The target is a YgjP-like metallopeptidase domain-containing protein.

Target sequence: MITTEEFKKEVWRLAYKVGVEPKEIHIRKMKNKWASCSAKGRLTFDSSILSESTETRFEIIIHELLHLKYPNHGKMFKRLLDAYLRNEIDIMMK

Starting antibody Fv, numbered sequentially along each chain: VH: EVQLVQSGAEVKKPGSSVKVSCKASGGSFNKDKYSWVRQAPGQGLEWMGVISPYFDSTNYAQKFQGRVTITADESTSTAYMELSSLRSEDTAVYYCARSLSLVLSIKYWGQGTLVTVSS VL: NFMLTQPHSVSESPGKTVTISCTRSSGSITSSYVQWYQQRPGSAPTTVIYENNKRLSGVPDRFSGSIDSSSNSASLTISGLKTEDEADYYCQSYDLSTGDVVFGGGTKLTVL

The two are predicted to dock like this:
């Protein structure tokens, strides 16, 4: 389990790698979603993410960060998600 | 409590298709990932592919690419696996499996669905 | 994909300790997490260990998982062996290069 502060640092680190700049990062209880991204760049994450594995956190964070550039799950979105996520998992496991 | 309940056993002819369902209860259907894993009689576990409803993504084992289709219906909390062009070698128990991460740390398994392919 | 090699069978007496190995053929065992599944005869698999060494809720603490980078392997250790532990055991890992799940061939544990 990580703290809210640690989680937000993860989001900013991954945002730098993805090349995006979220406006706000919030954590609140969400039943049916891991996260959401507003039109103005506010990212909101489900509070249970703090207790998830590092891999699950990375997948959710990168997915939401990519929505700042790509609103749809098109071919480019999926290729980029896979590339960023696999790179992060590889680095973490070393 | 998390449960995965699969559709019943099927007997199929070679060349046909089968579609197995996996109804999830407990937890949040959209947040989880659903793998399909099969086991031929007396053999080990063989991964077929995964769907992540939240990420709107699928990934298929290369062996099954072109023959397998994995889908999810959020409104019914049900995952599906369809295998086409069935052969006798496809006779197996087909399991759905539920996990939360891309690395597919499976936490929960369905009861299995026997699919028999015979002429 | 890499392969995960397990012994075909192991046996041991009640009360003793058994270790089941899972050796990765290429790339490092530490590149991704290892899971362990138990399958009793006629039943679906159940998860015992996830993320190398974490027990699923309800799994007895006599089950433990470990990683040995020097032998490029994972191990499942069952102490205080009980007859109810007789089952097939599978290790599983993830191939980062393909996105595929890889299962070991399975190990039949006999408790005599």
């Amino acid at each position: 389990m990580i703290t809210t502060e640690e989680f937000k640092k993860e989001v900013w680190r991954l945002a730098y790698k993805v090349g995006v700049e979220p406006k706000e990062i919030h954590i609140r209880k969400m039943k049916n979603k891991w996260a959401s991204c507003s039109a103005k760049g506010r990212l909101t994450f489900d509070s249970s993410i703090l207790s998830e594995s590092t891999e699950t956190r990375f997948e959710i964070i990168i997915h939401e960060l990519l929505h700042l550039k790509y609103p749809n799950h098109g071919k480019m979105f999926k290729r980029l998600l896979d590339a960023y996520l696999r790179n992060e998992i590889d680095i973490m496991m070393k | 409590e998390v449960q995965l309940v699969q559709s019943g056993a099927e007997v199929k002819k070679p060349g046909s298709s089968v579609k197995v369902s996996c109804k999830a209860s407990g937890g949040s259907f959209n947040k989880d990932k659903y793998s399909w894993v099969r086991q031929a009689p007396g053999q080990g576990l063989e991964w077929m592919g995964v769907i992540s409803p939240y990420f709107d993504s699928t990934n298929y084992a290369q062996k099954f690419q072109g023959r397998v289709t994995i889908t999810a219906d959020e409104s019914t909390s049900t995952a599906y696996m369809e295998l086409s062009s069935l052969r006798s070698e496809d006779t197996a128990v087909y399991y759905c499996a539920r996990s939360l991460s891309l690395v597919l740390s499976i936490k929960y398994w369905g009861q299995g669905t026997l699919v028999t392919v015979s002429s | 994909n890499f392969m995960l090699t397990q012994p075909h069978s192991v046996s041991e007496s009640p009360g003793k300790t058994v270790t089941i190995s899972c050796t990765r053929s290429s790339g490092s065992i530490t590149s991704s997490y290892v899971q362990w599944y138990q399958q009793r005869p006629g039943s679906a698999p159940t998860t015992v260990i996830y993320e190398n060494n974490k027990r699923l809720s309800g799994v007895p603490d006599r089950f433990s998982g470990s990683i040995d980078s020097s032998s490029n392997s994972a191990s499942l250790t069952i102490s205080g062996l009980k007859t109810e532990d007789e089952a097939d055991y599978y290790c599983q890992s993830y191939d980062l290069s393909t996105g595929d799940v890889v299962f070991g061939g399975g190990t039949k544990l006999t408790v005599l």

The structures and binding effects described here may be plausible, but all are computed, not measured.

## Variant 1: VH Ser28Lys

VH Ser28Lys ranks worse than the starting design, which remains the baseline. The CDR-H1 serine only grazes target Lys31 and Asn32. An added positive charge near that target lysine may be unfavorable, but the variant has no reliable pose to confirm this.

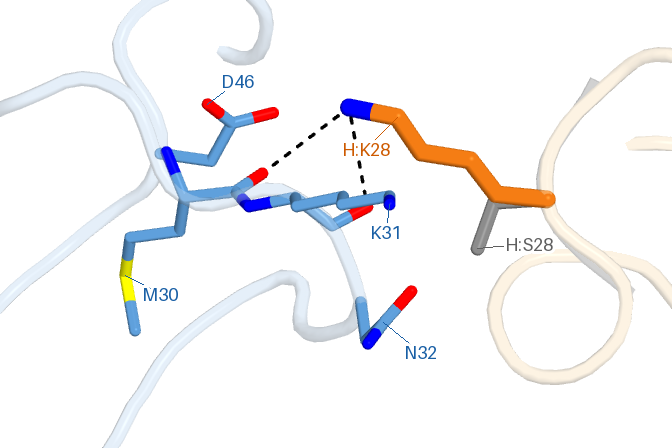
VH Ser28Lys, with the old side chain in gray, the new one in orange, and target Met30, Lys31, Asn32 and Asp46 in blue. Only one of the repeated predictions is pictured each time, with dashes for its possible hydrogen bonds; some don't hold up in repeat predictions, and the text doesn't count them.

## Variant 2: VH Tyr54His

Predicted affinity falls with VH Tyr54His. The CDR-H2 tyrosine rests against target Trp34 and His63 and hydrogen-bonds to Glu64 and the Ala35 backbone. The variant cannot be placed with confidence, but a smaller, more polar ring probably fills this aromatic site less well.

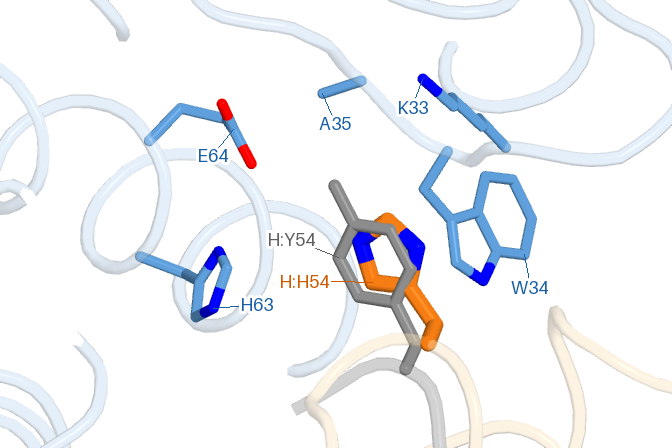
VH Tyr54His with target Trp34, Ala35, His63 and Glu64.

## Variant 3: VL Tyr94Glu

VL Tyr94Glu is predicted to be harmful. This CDR-L3 tyrosine has no consistent contact with the target, and the variant's pose is uncertain, so the contacts do not explain the loss.

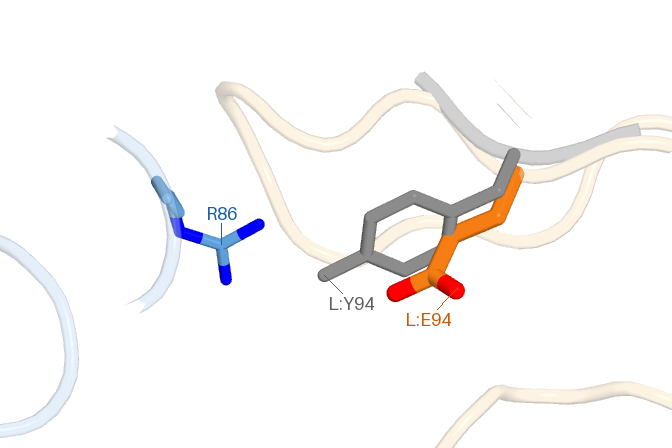
VL Tyr94Glu overlaid on the baseline pose, with target Arg86.

## Variant 4: VL Thr30Phe

VL Thr30Phe is predicted to diminish binding. The threonine, in CDR-L1, makes only glancing contact with target Met93. A bulky ring may not fit at this edge of the interface, though no dependable structure emerges to show it.

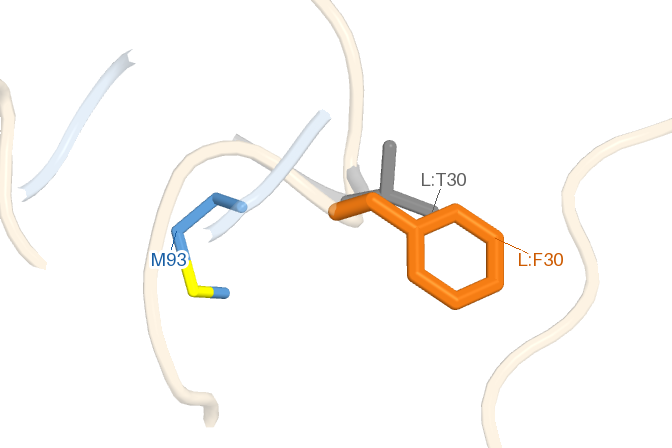
VL Thr30Phe overlaid on the baseline pose, with target Met93.

## Variant 5: VH Leu102Lys

With VH Leu102Lys, the design ranks worse. The CDR-H3 leucine lies against target Glu59 and Leu85, while the lysine's placement is unresolved. Lysine could in principle pair with the glutamate, but the result suggests that nonpolar packing matters more here.

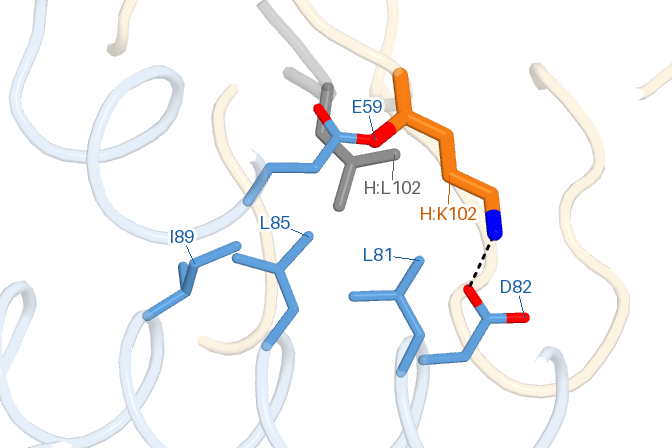
VH Leu102Lys with target Glu59, Leu85 and Ile89.

## Variant 6: VL Tyr33Val

VL Tyr33Val is predicted to destabilize the complex. In the baseline, still the starting design, this CDR-L1 tyrosine hydrogen-bonds to target Glu55 and touches both Glu55 and Met93. The variant gives no trustworthy pose, but valine is probably too short to cover the same surface.

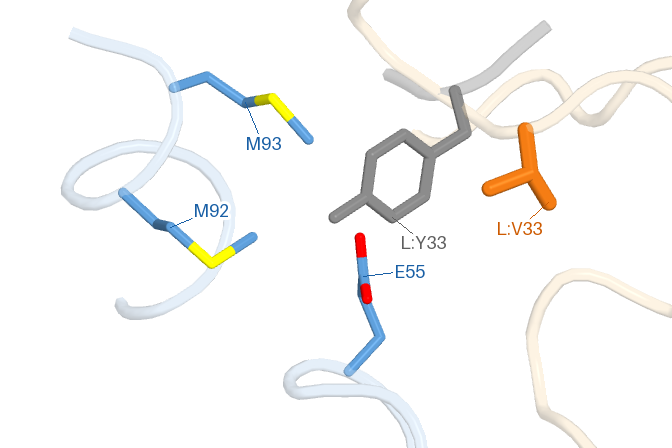
VL Tyr33Val with target Glu55, Met92 and Met93.

## Variant 7: VH Val103Leu

Predicted affinity rises sharply with VH Val103Leu, which becomes the baseline. The CDR-H3 valine contacts only target Glu55, whereas the longer leucine also reaches Ile89. VH Leu102 now meets target Ile89 too, and VL Leu96 settles against target Arg86. VL Tyr33 loses its hydrogen bond and packing with target Glu55, a cost that the added nonpolar contact seems to outweigh.

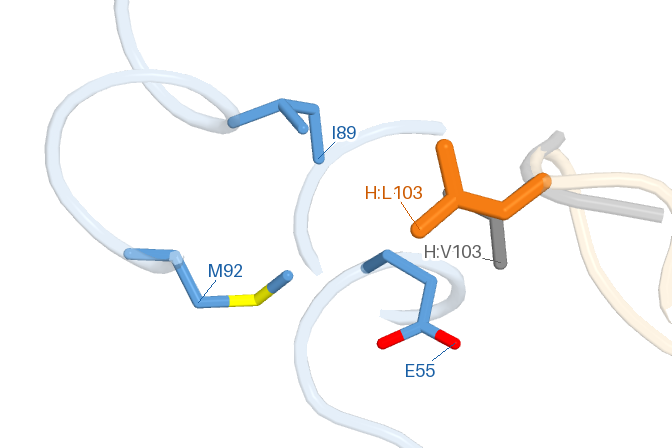
VH Val103Leu with target Glu55, Ile89 and Met92.

## Variant 8: VL Ser97Gln

VL Ser97Gln leaves predicted affinity about the same and is not kept. The CDR-L3 serine hydrogen-bonds to target Arg86 through its backbone, while glutamine only brushes that residue. The choice between these side chains appears to matter little.

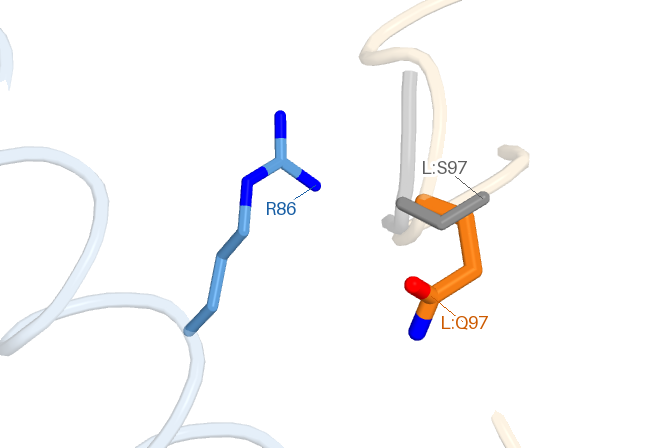
VL Ser97Gln with target Arg86.

## Variant 9: VL Leu96Glu

VL Leu96Glu ranks far worse than the baseline. The CDR-L3 leucine sits against target Arg86 and Ile89, and its backbone hydrogen-bonds to that arginine. Glutamate gives up these contacts and brings a negative charge near target Asp90, while VL Ser97 also loses its backbone bond to target Arg86. Repulsion and lost packing probably both contribute.

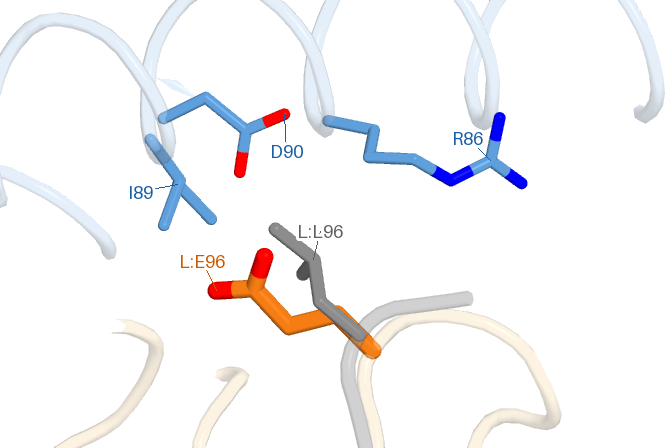
VL Leu96Glu with target Arg86, Ile89 and Asp90.

## Variant 10: VH Asn30Val

VH Asn30Val is predicted to be harmless but no help, so the baseline stays. In CDR-H1, valine makes fuller contact with target Asn32 than asparagine does, but VH Asp56 no longer rests on target His73. The two changes may cancel out.

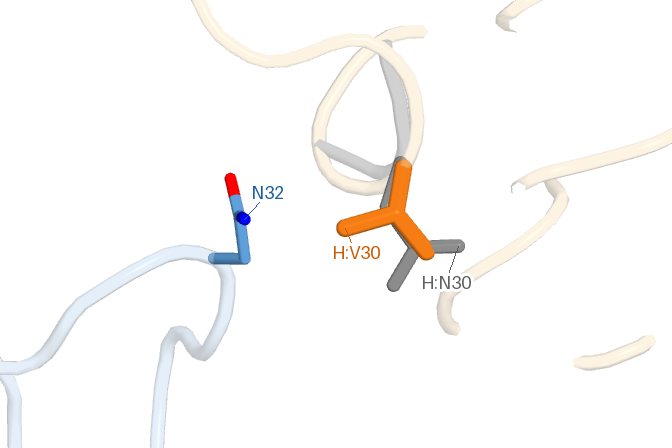
VH Asn30Val with target Asn32.

## Variant 11: VH Ser101His

Predicted affinity falls steeply with VH Ser101His. The small CDR-H3 serine fits against target Glu55. Histidine may crowd that spot, although the variant's binding mode is too uncertain to tell.

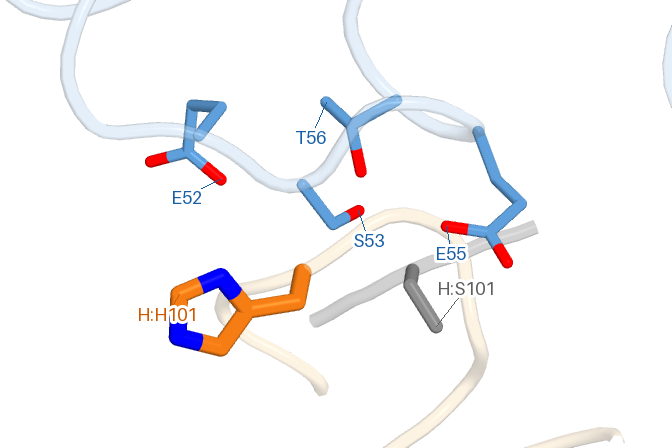
VH Ser101His with target Glu52, Ser53, Glu55 and Thr56.

## Variant 12: VH Tyr54Leu

VH Tyr54Leu is predicted to destabilize the complex severely. In the current baseline, the tyrosine contacts target Lys33, Trp34 and His63 and hydrogen-bonds to the Ala35 backbone. Leucine yields no reliable pose. Hydrophobicity alone seems insufficient, perhaps because a branched side chain cannot match a ring's flat face.

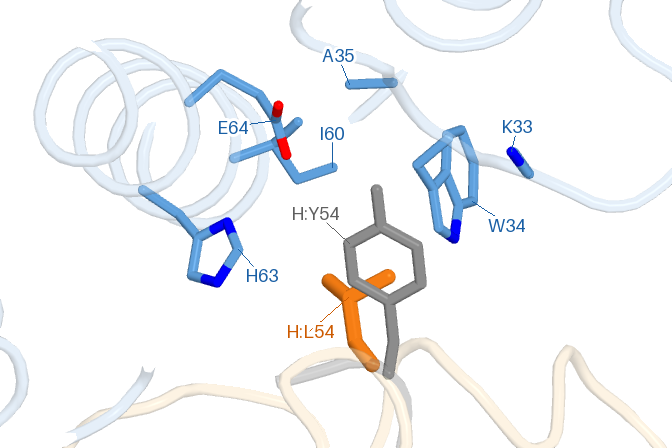
VH Tyr54Leu with target Lys33, Trp34, Ala35 and His63.

## Variant 13: VH Phe55Ser

The design ranks far worse with VH Phe55Ser. This CDR-H2 phenylalanine lies along a target helix, touching Glu59, Ile60 and His63. The serine variant cannot be confidently positioned, but so small and polar a side chain would likely leave that surface uncovered.

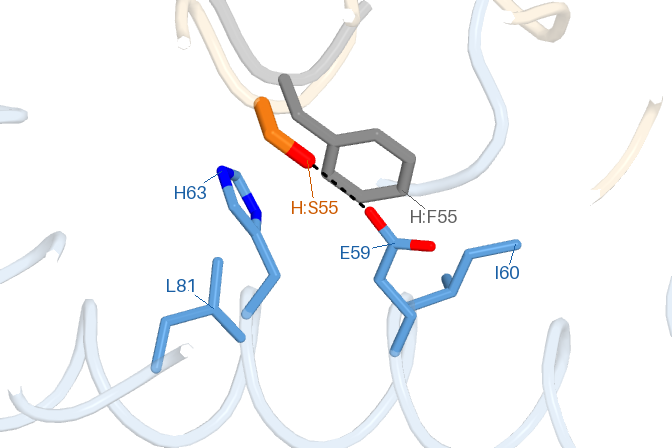
VH Phe55Ser with target Glu59, Ile60, His63 and Leu81.

## Variant 14: VH Tyr54Phe

VH Tyr54Phe is predicted to boost binding and joins VH Val103Leu in the baseline. The ring keeps its contacts with target Lys33, Trp34 and His63, and packing against Ala35 replaces the hydrogen bond there. VH Asp56 also gains a hydrogen bond to target His73. Together with the histidine and leucine results, this suggests that the site favors a six-membered aromatic ring and does better without the hydroxyl, a group that can be costly to bury.

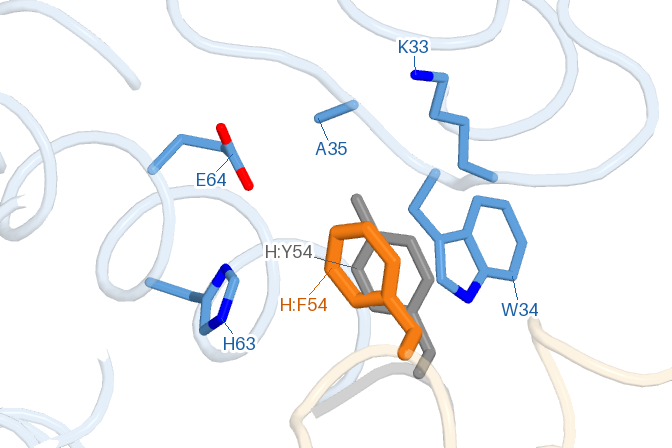
VH Tyr54Phe with target Lys33, Trp34, Ala35 and His63.

## Variant 15: VH Leu100Arg

VH Leu100Arg ranks far better and is carried forward. The CDR-H3 leucine only skims target Glu52 and Thr56. Arginine presses against both, reaches target Trp34 and forms a salt bridge with Glu52. Elsewhere, VH Phe55 gains contact with target Trp34, and VH Leu102 loses contact with target Leu85. The benefit probably comes from arginine's combination of reach and positive charge beside an acidic surface.

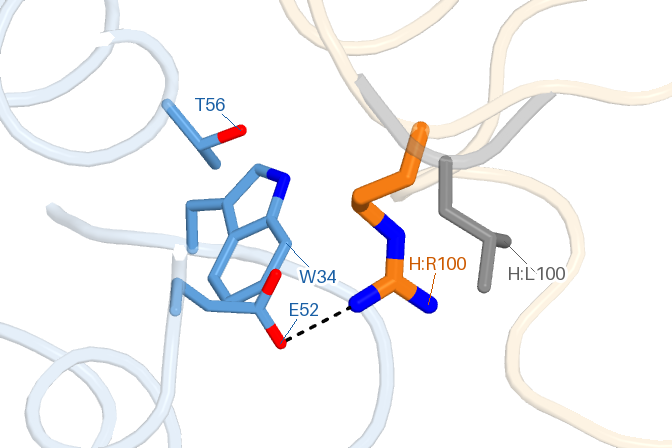
VH Leu100Arg with target Trp34, Glu52 and Thr56.

## Final design

The best design carries VH Tyr54Phe, Leu100Arg and Val103Leu, with VL unchanged. It ranks far better than the start, and its interface is predicted with confidence.

Final sequence: VH: EVQLVQSGAEVKKPGSSVKVSCKASGGSFNKDKYSWVRQAPGQGLEWMGVISPFFDSTNYAQKFQGRVTITADESTSTAYMELSSLRSEDTAVYYCARSRSLLLSIKYWGQGTLVTVSS VL: NFMLTQPHSVSESPGKTVTISCTRSSGSITSSYVQWYQQRPGSAPTTVIYENNKRLSGVPDRFSGSIDSSSNSASLTISGLKTEDEADYYCQSYDLSTGDVVFGGGTKLTVL

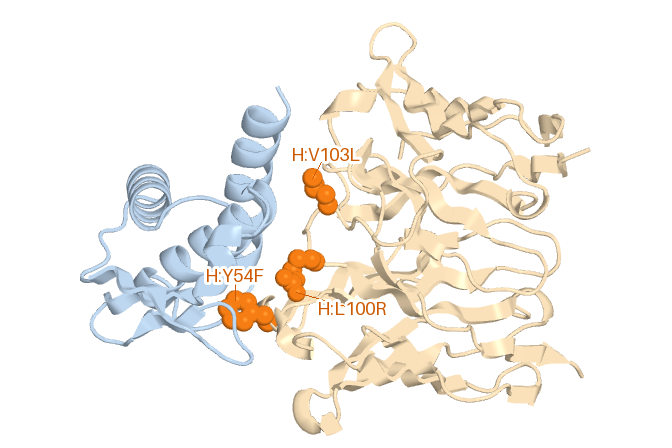
The whole final complex, with the target in pale blue, the binder in pale orange and the mutated side chains as orange spheres.

## What the target wants

The predictions favor aromatic rings at VH 54 and 55, best tested as two phenylalanines, around target Trp34 and His63. In CDR-H3, they favor arginine at VH 100 to pair with target Glu52, a small residue at VH 101, and leucines at VH 102 and 103 over target Glu55, Glu59 and Ile89. VL Leu96 and Tyr33 extend the packing along target Arg86, Ile89 and Met93. VH Lys31 and Lys33 form modelled salt bridges with target Asp46 and Glu59, respectively, though no variant tests them.

The predictions disfavor charge in place of VH Leu102 or VL Leu96, smaller side chains at VH 54, VH 55 or VL 33, and bulk at VH 101. Positions with little contact are not automatically free to change: lysine at VH 28, phenylalanine at VL 30 and glutamate at VL 94 all rank worse. The favored mutations keep a position's existing packing and extend it.